User: The target is an antitoxin VbhA domain-containing protein from Cyanobacteriota: MKISRPNAKNPTAEEIRELEKLKATIERATADGKVTRQELETIKALEWADGKISVQELELYRTLILEKIEKGELEYEW

The starting design is a 75-residue minibinder: SSAENARLLREFADIELQVLKLEKSGSGEKVRDYYDRHVNIFRKNYDSLSEEEKEVVDESIARMRAIVDRVIAAQ

Where do they meet?

Model: Binder helices 1 and 3 lie against a mostly helical site. The target offers nonpolar side chains, including Trp48, Leu58, Leu66 and Trp78, among charged ones such as Lys44, Glu59, Arg62 and Glu70. All structures here are modeled, so every effect on binding is a prediction, not a measurement.

User: What happens with S2P, E23R and E59D in the binder?

Model: Ser2 and Glu23 have no stable target contact, while binder Glu59 sits near the target's like-charged Glu59. The variant scores above the start and becomes the baseline. Arg23 hydrogen-bonds to the backbone of target Ile69 and Glu70, and Asp59 forms a salt bridge with target Arg62. Arginine supplies donors that glutamate lacks, and the shorter aspartate may ease repulsion, but neither effect is isolated.

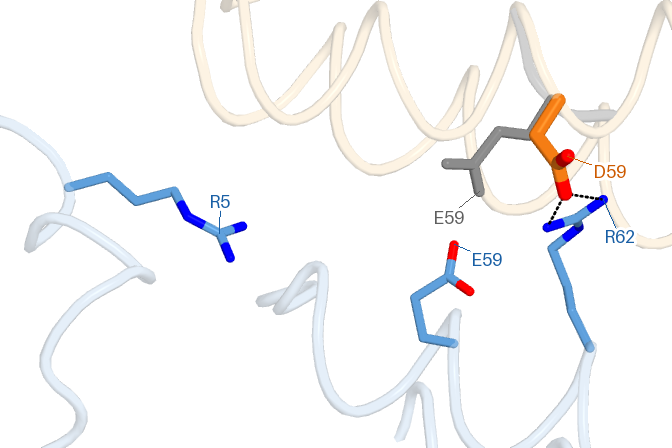
E59D beside target Arg5, Glu59 and Arg62, with the old side chain gray, the new one orange and target residues blue. Only one of the repeated predictions is pictured each time, with dashes for its possible hydrogen bonds; the text counts only contacts that most of the models share.

User: What about L9Y, L20M and K24I?

Model: Leu9 rests on target Leu58, Leu20 on target Leu66, Ile69 and Glu70, and Lys24 on target Trp78. Predicted affinity is far lower, and no reliable pose emerges. Tyrosine or methionine may fit poorly where the leucines sit.

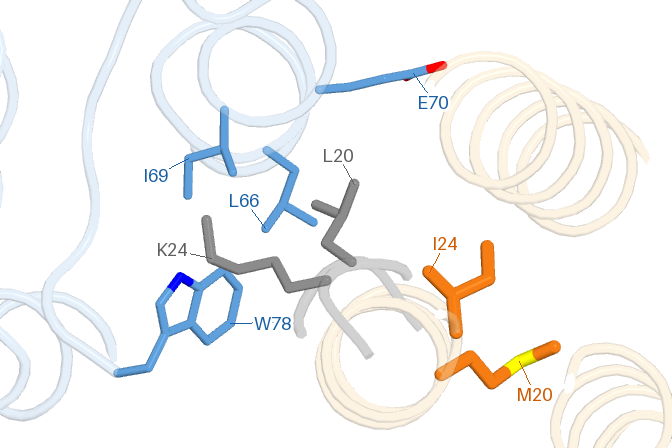
L20M and K24I laid onto the baseline pose, near target Leu66, Ile69, Glu70 and Trp78.

User: And F12L, Q18E and V31I?

Model: None of the original residues consistently touches the target. This variant is expected to be a stronger binder, and all three substitutions carry forward. The replacements make no steady contact either, and binder Leu17 loses target Leu40, so the contacts don't explain the gain.

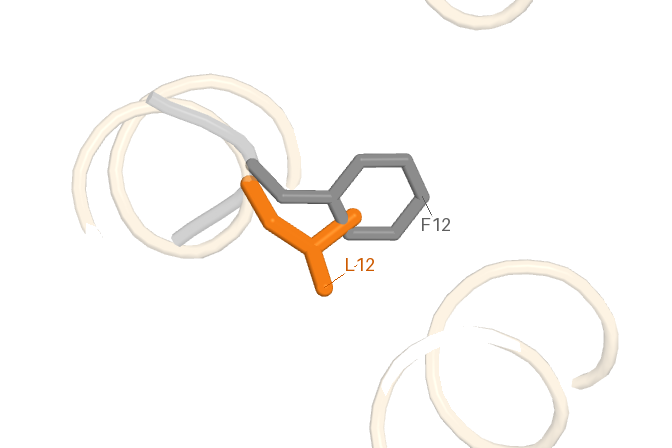
F12L, with no target residue close enough to draw.

User: How do R7K, L17Q and E53S fare?

Model: Arg7 grazes target Trp48, Leu17 nestles against target Leu66, Tyr76 and Trp78, and Glu53 meets target Val55. The set is predicted to weaken binding and is dropped. Gln17 keeps target Leu66 and hydrogen-bonds to Tyr61, but leaves Tyr76 and Trp78. Lys7 disengages and Ser53 only brushes target Val55. A polar amide is probably a poor trade for leucine in an aromatic patch.

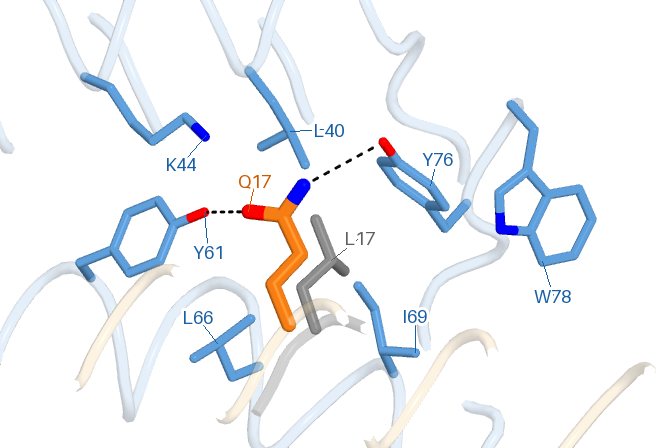
L17Q among target Tyr61, Leu66, Tyr76 and Trp78.

User: What do L20R, K21S and S60T do?

Model: Leu20 covers target Leu66, Ile69 and Glu70, Lys21 lies on target Trp78, and Ser60 skims target Arg62. The variant scores far below the baseline, with no dependable placement. Putting a charge into Leu20's largely nonpolar surroundings is one plausible cause.

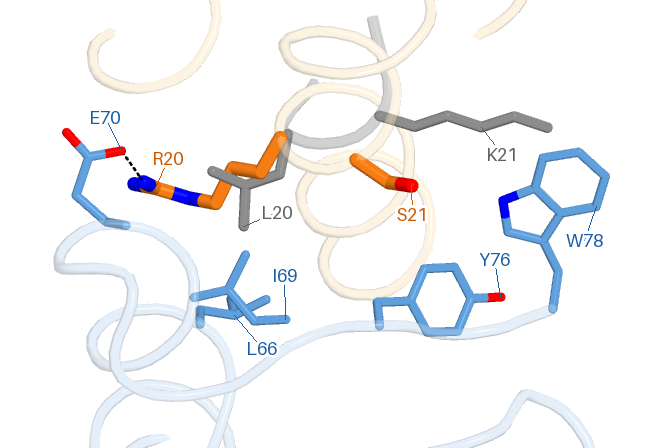
L20R and K21S with target Leu66, Ile69, Glu70 and Trp78.

User: What about R10W with R23N?

Model: Arg10 rests on target Trp48 and hydrogen-bonds to the backbone of target Lys44, despite their like charges. Arg23 bonds to the target backbone at Ile69 and Glu70. Predicted affinity is lower. Trp10 spreads over target Lys44, Glu47, Trp48, Ile53, Leu58 and Tyr61, but Asn23 loses contact, as do binder Lys24 and Ile67. Asparagine may be too short, a loss the added packing apparently doesn't offset.

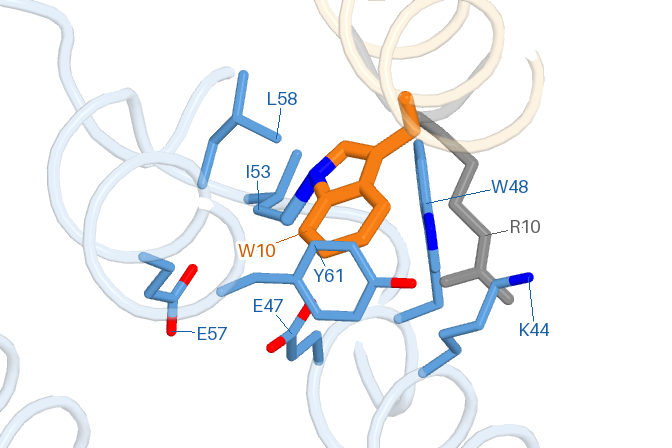
R10W among target Lys44, Glu47, Trp48, Ile53, Leu58 and Tyr61.

User: And E11L with A13G?

Model: Glu11 has no regular target partner, and Ala13 touches target Tyr61. The pair is predicted to strengthen binding and joins the baseline. Leu11 stays off the target, while Gly13 grazes target Leu58, Tyr61 and Leu66. Binder Leu9, Arg10 and Leu20 gain target Val55, Ile53 and Trp78, respectively. Removing a methyl group may let the helix settle closer, although Leu11 could also contribute.

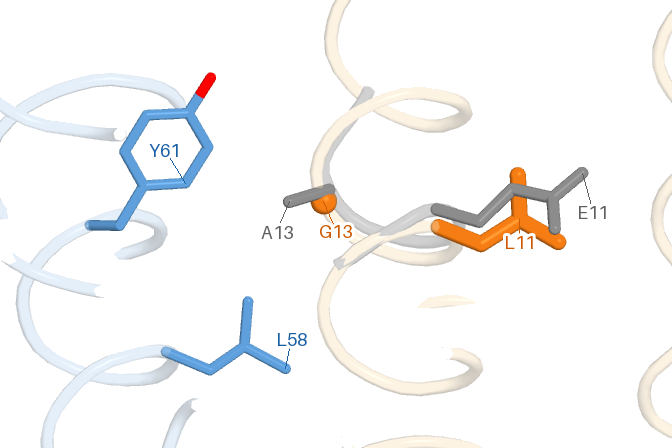
A13G and E11L, with target Leu58 and Tyr61.

User: How about Y34F, N45R and E52D?

Model: Tyr34 and Asn45, on helix 2, lie outside the interface. Glu52 touches target Val55 and hydrogen-bonds to target Gln56. Predicted affinity is essentially unchanged, so the baseline stays. Asp52 keeps target Val55 and bonds to the backbone of target Lys9, perhaps an even exchange.

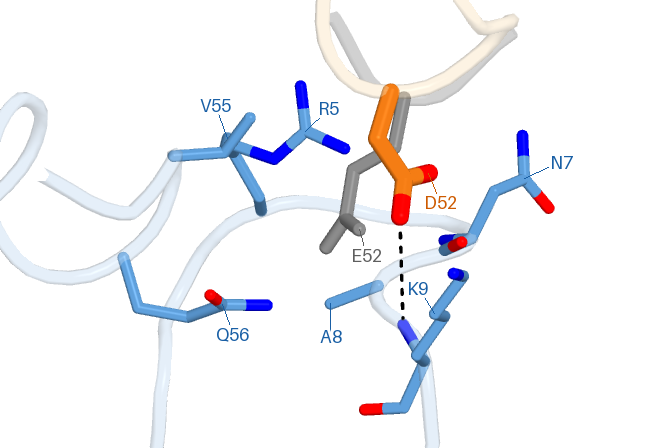
E52D near target Lys9, Val55 and Gln56.

User: What comes of L9F, R23L and S60T?

Model: Leu9 sits against target Val55 and Leu58, Arg23 holds the target backbone at Ile69 and Glu70, and Ser60 brushes target Arg62. The variant is expected to be a much weaker binder, and its pose is uncertain. Leucine cannot replace arginine's side-chain hydrogen bonds, and phenylalanine may crowd position 9.

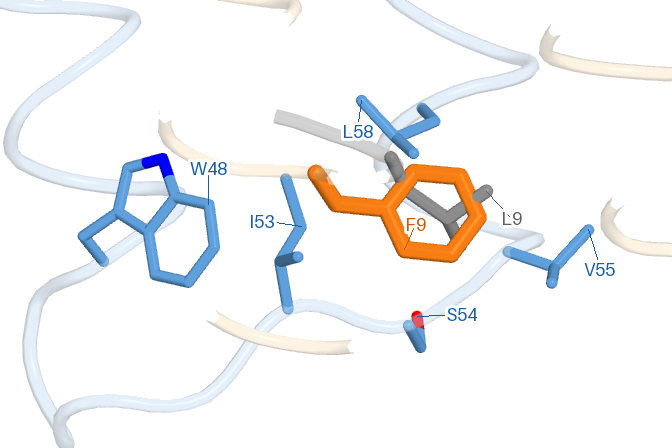
L9F with target Trp48, Ile53, Val55 and Leu58.

User: And R10E, E52F and E53I?

Model: Arg10 now pairs with target Glu47 and lies along Lys44, Trp48 and Ile53. Both binder glutamates touch target Val55, and Glu52 bonds to target Gln56. This variant scores far below the baseline and cannot be placed reliably. Reversing the charge at position 10 may turn attraction to target Glu47 into repulsion.

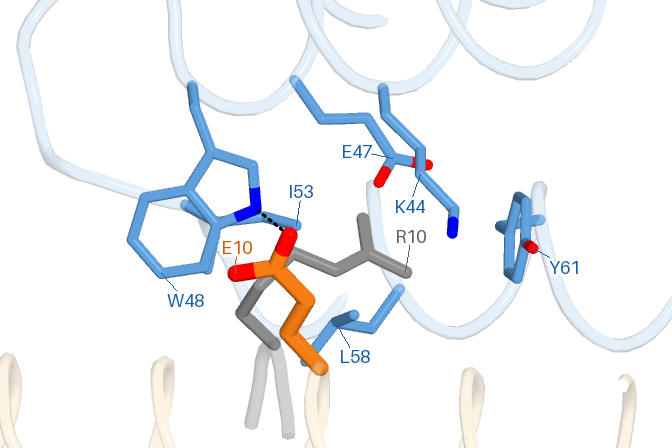
R10E with target Lys44, Glu47, Trp48 and Ile53.

User: What about D14L, K21V and R23G?

Model: Asp14 forms a salt bridge with target Lys44, Lys21 rests on target Trp78, and Arg23 bonds to the target backbone. Predicted affinity is much lower. Leu14 still touches target Lys44 and Val21 meets target Tyr76 and Trp78, but Gly23 disengages and binder Arg10 loses its salt bridge. Nonpolar contact seems unable to repay the lost polar interactions.

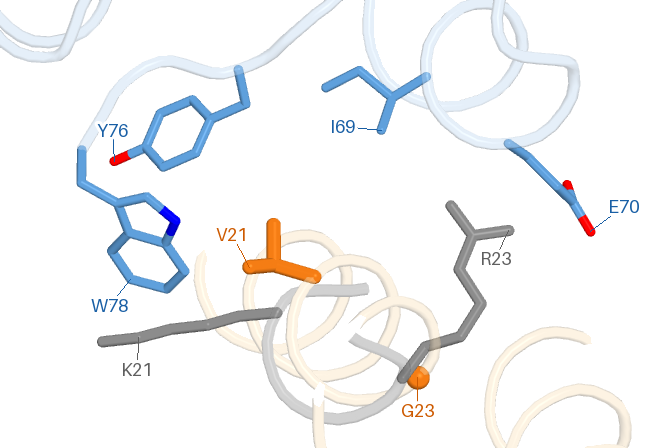
K21V and R23G near target Ile69, Glu70, Tyr76 and Trp78.

User: How do L9I, L17F and R23F compare?

Model: Leu9 contacts target Val55 and Leu58, Leu17 target Leu40, Leu66, Tyr76 and Trp78, and Arg23 target Ile69 and Glu70. The variant scores below the baseline. Ile9 trades target Val55 for Ser54, Phe17 keeps the same partners, and Phe23 merely grazes target Glu70. Losing arginine's hydrogen bonds may matter, even though binder Lys24 gains one to the backbone of target Ile69.

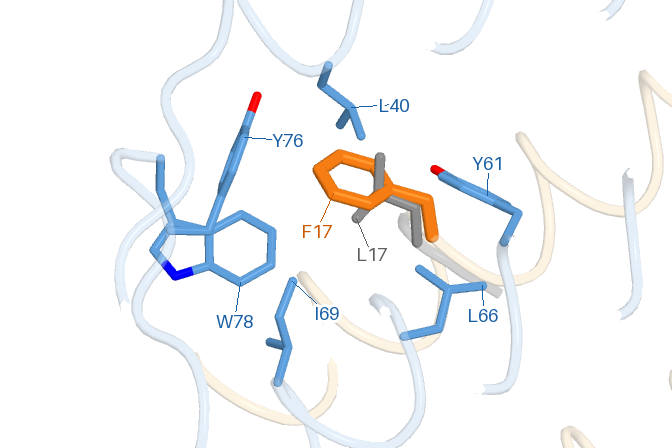
L17F among target Leu40, Leu66, Tyr76 and Trp78.

User: What happens with L20K, V56D and I67D?

Model: Leu20 fits against target Leu66, Ile69, Glu70 and Trp78, Val56 against target Leu58 and Glu59, and Ile67 against target Glu70. These substitutions are predicted to weaken binding greatly, leaving no trustworthy pose. Lysine probably suits the nonpolar patch poorly, and both aspartates would face target glutamates.

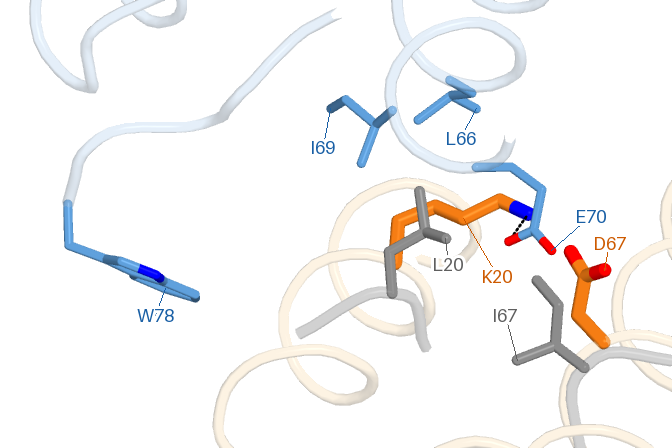
L20K and I67D with target Leu66, Ile69, Glu70 and Trp78.

User: And R23L, E51I and I67V?

Model: Arg23 bonds to the target backbone and, like Ile67, touches target Glu70. Glu51 has no lasting contact. Predicted affinity is far lower. Leu23 and Ile51 sit clear of the target, Val67 hardly reaches target Glu70, and binder Arg10 loses target Lys44 and Glu47. Releasing one end of helix 1 may unsettle the other.

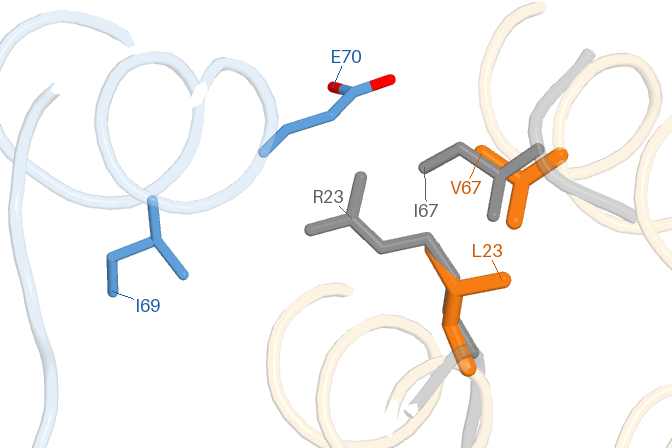
R23L and I67V beside target Ile69 and Glu70.

User: What about R10K, K24G and E55R?

Model: Arg10 engages target Lys44, Glu47, Trp48 and Ile53, Lys24 touches target Trp78, and Glu55 has no steady partner. The variant scores about level with the baseline and isn't adopted. Lys10 retains only target Trp48, and Gly24 and Arg55 make no stable contact. Arg10's salt bridge and Lys24's packing therefore look dispensable, at least in this combination.

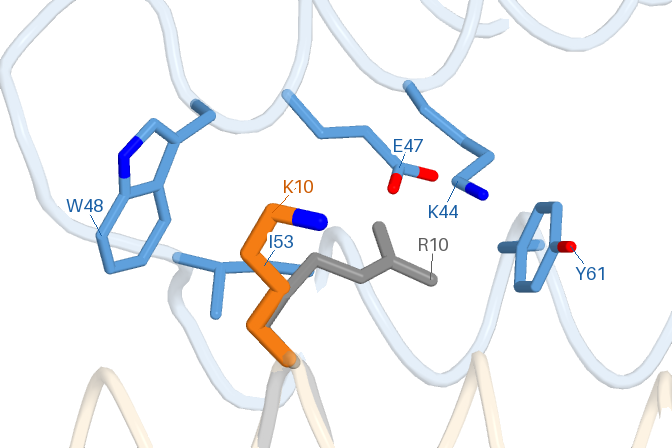
R10K near target Lys44, Glu47, Trp48 and Ile53.

User: How does E16V with R63L do?

Model: Glu16 pairs with target Arg62 and touches target Leu66. Arg63 pairs with target Glu67 while lying near the like-charged target Arg62. A much weaker binder is expected, with no well-defined pose. Giving up both salt bridges probably outweighs any relief from repulsion.

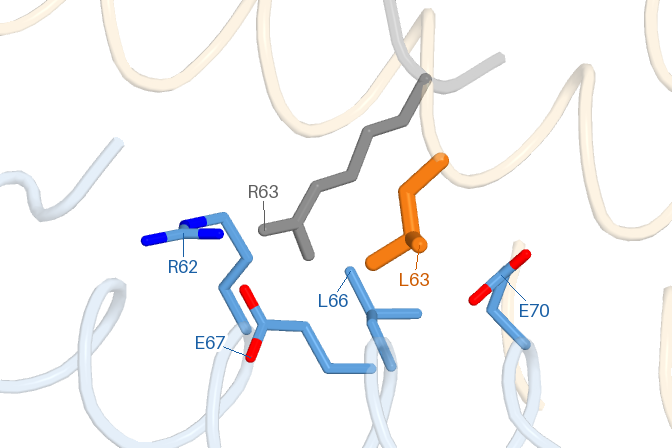
R63L with target Arg62, Leu66, Glu67 and Glu70.

User: And L9K, L12I and K21H?

Model: Leu9 lies on target Val55 and Leu58, Leu12 skims target Leu58, and Lys21 meets target Trp78. The variant scores far below the baseline, and its placement is unresolved. Lysine at position 9 would press a charge against nonpolar side chains, a likely penalty, though the other substitutions may share responsibility.

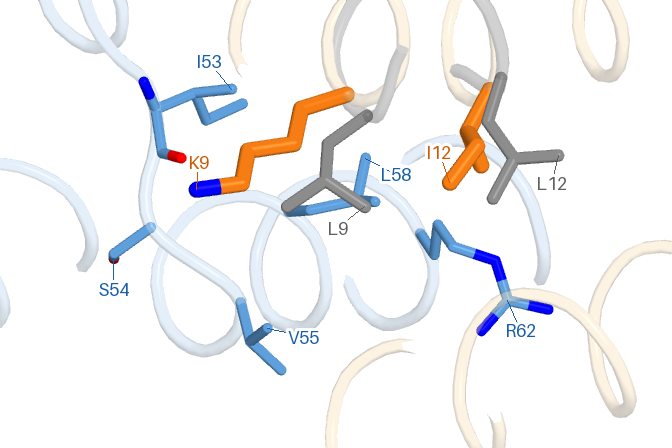
L9K and L12I laid onto the baseline pose, near target Val55, Leu58 and Arg62.

User: What do K21M, E52K and R70M do?

Model: Lys21 touches target Trp78, Glu52 engages target Val55 and Gln56, and Arg70 forms a salt bridge with target Glu70. The set is predicted to weaken binding sharply. Met21 shifts to target Tyr76, Lys52 only brushes target Val55, and Met70 loses contact. The missing polar links at both ends of helix 3 may be responsible.

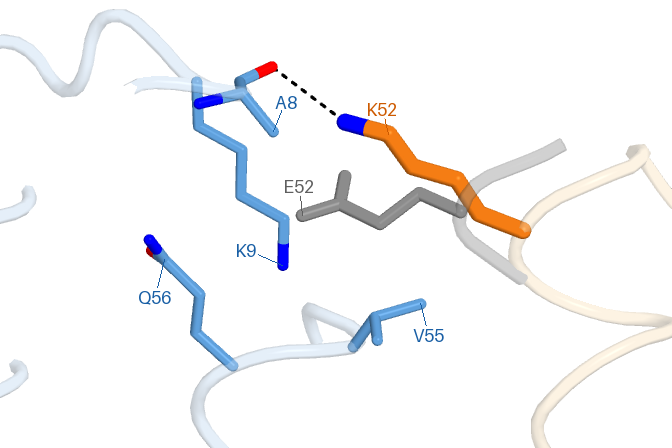
E52K near target Ala8, Lys9, Val55 and Gln56.

User: What about K21Y with R70H?

Model: Again, Lys21 rests on target Trp78 and Arg70 pairs with target Glu70. Predicted affinity is lower. Tyr21 keeps target Trp78, but His70 makes no steady contact, and binder Arg10 loses target Lys44 and Glu47. Histidine, shorter and mostly neutral, probably cannot sustain the salt bridge at position 70.

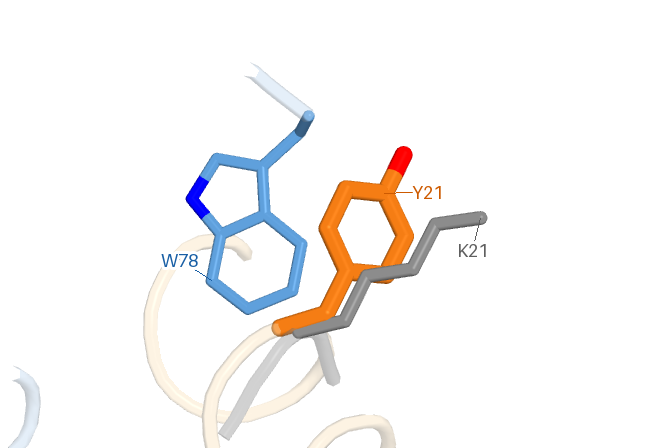
K21Y beside target Trp78.

User: Which design is best overall?

Model: The baseline carrying S2P, E11L, F12L, A13G, Q18E, E23R, V31I and E59D scores far above the start, and its interface is modeled with confidence.

Its sequence is: SPAENARLLRLLGDIELEVLKLRKSGSGEKIRDYYDRHVNIFRKNYDSLSEEEKEVVDDSIARMRAIVDRVIAAQ

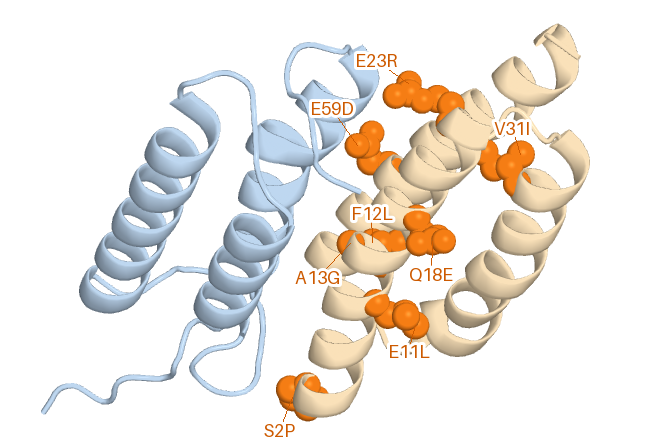
The final complex, with the target pale blue, the binder pale orange and side chains that differ from the start as orange spheres.

User: What does this target want from a binder?

Model: The predictions favor a nonpolar strip on helix 1: Leu9 against target Val55 and Leu58, and Leu17 and Leu20 against the patch around target Leu66 and Trp78. A very small residue at position 13 may help that strip seat.

Around it, they favor matched polar partners. Binder Arg23 reaches the target backbone at Ile69 and Glu70, and every variant replacing it scores below its baseline. Acidic side chains suit position 14, facing target Lys44, and positions 16 and 59, facing target Arg62. Binder Arg63 and Arg70 complement target Glu67 and Glu70. Position 10 appears to accept arginine or lysine, and position 52 either acid.

The predictions disfavor charges or polar amides in the nonpolar strip, aromatic rings at position 9, acids facing target glutamates at positions 10, 56 and 67, and nonpolar replacements for the salt-bridging residues. Because the substitutions come in groups, each of these preferences remains an inference.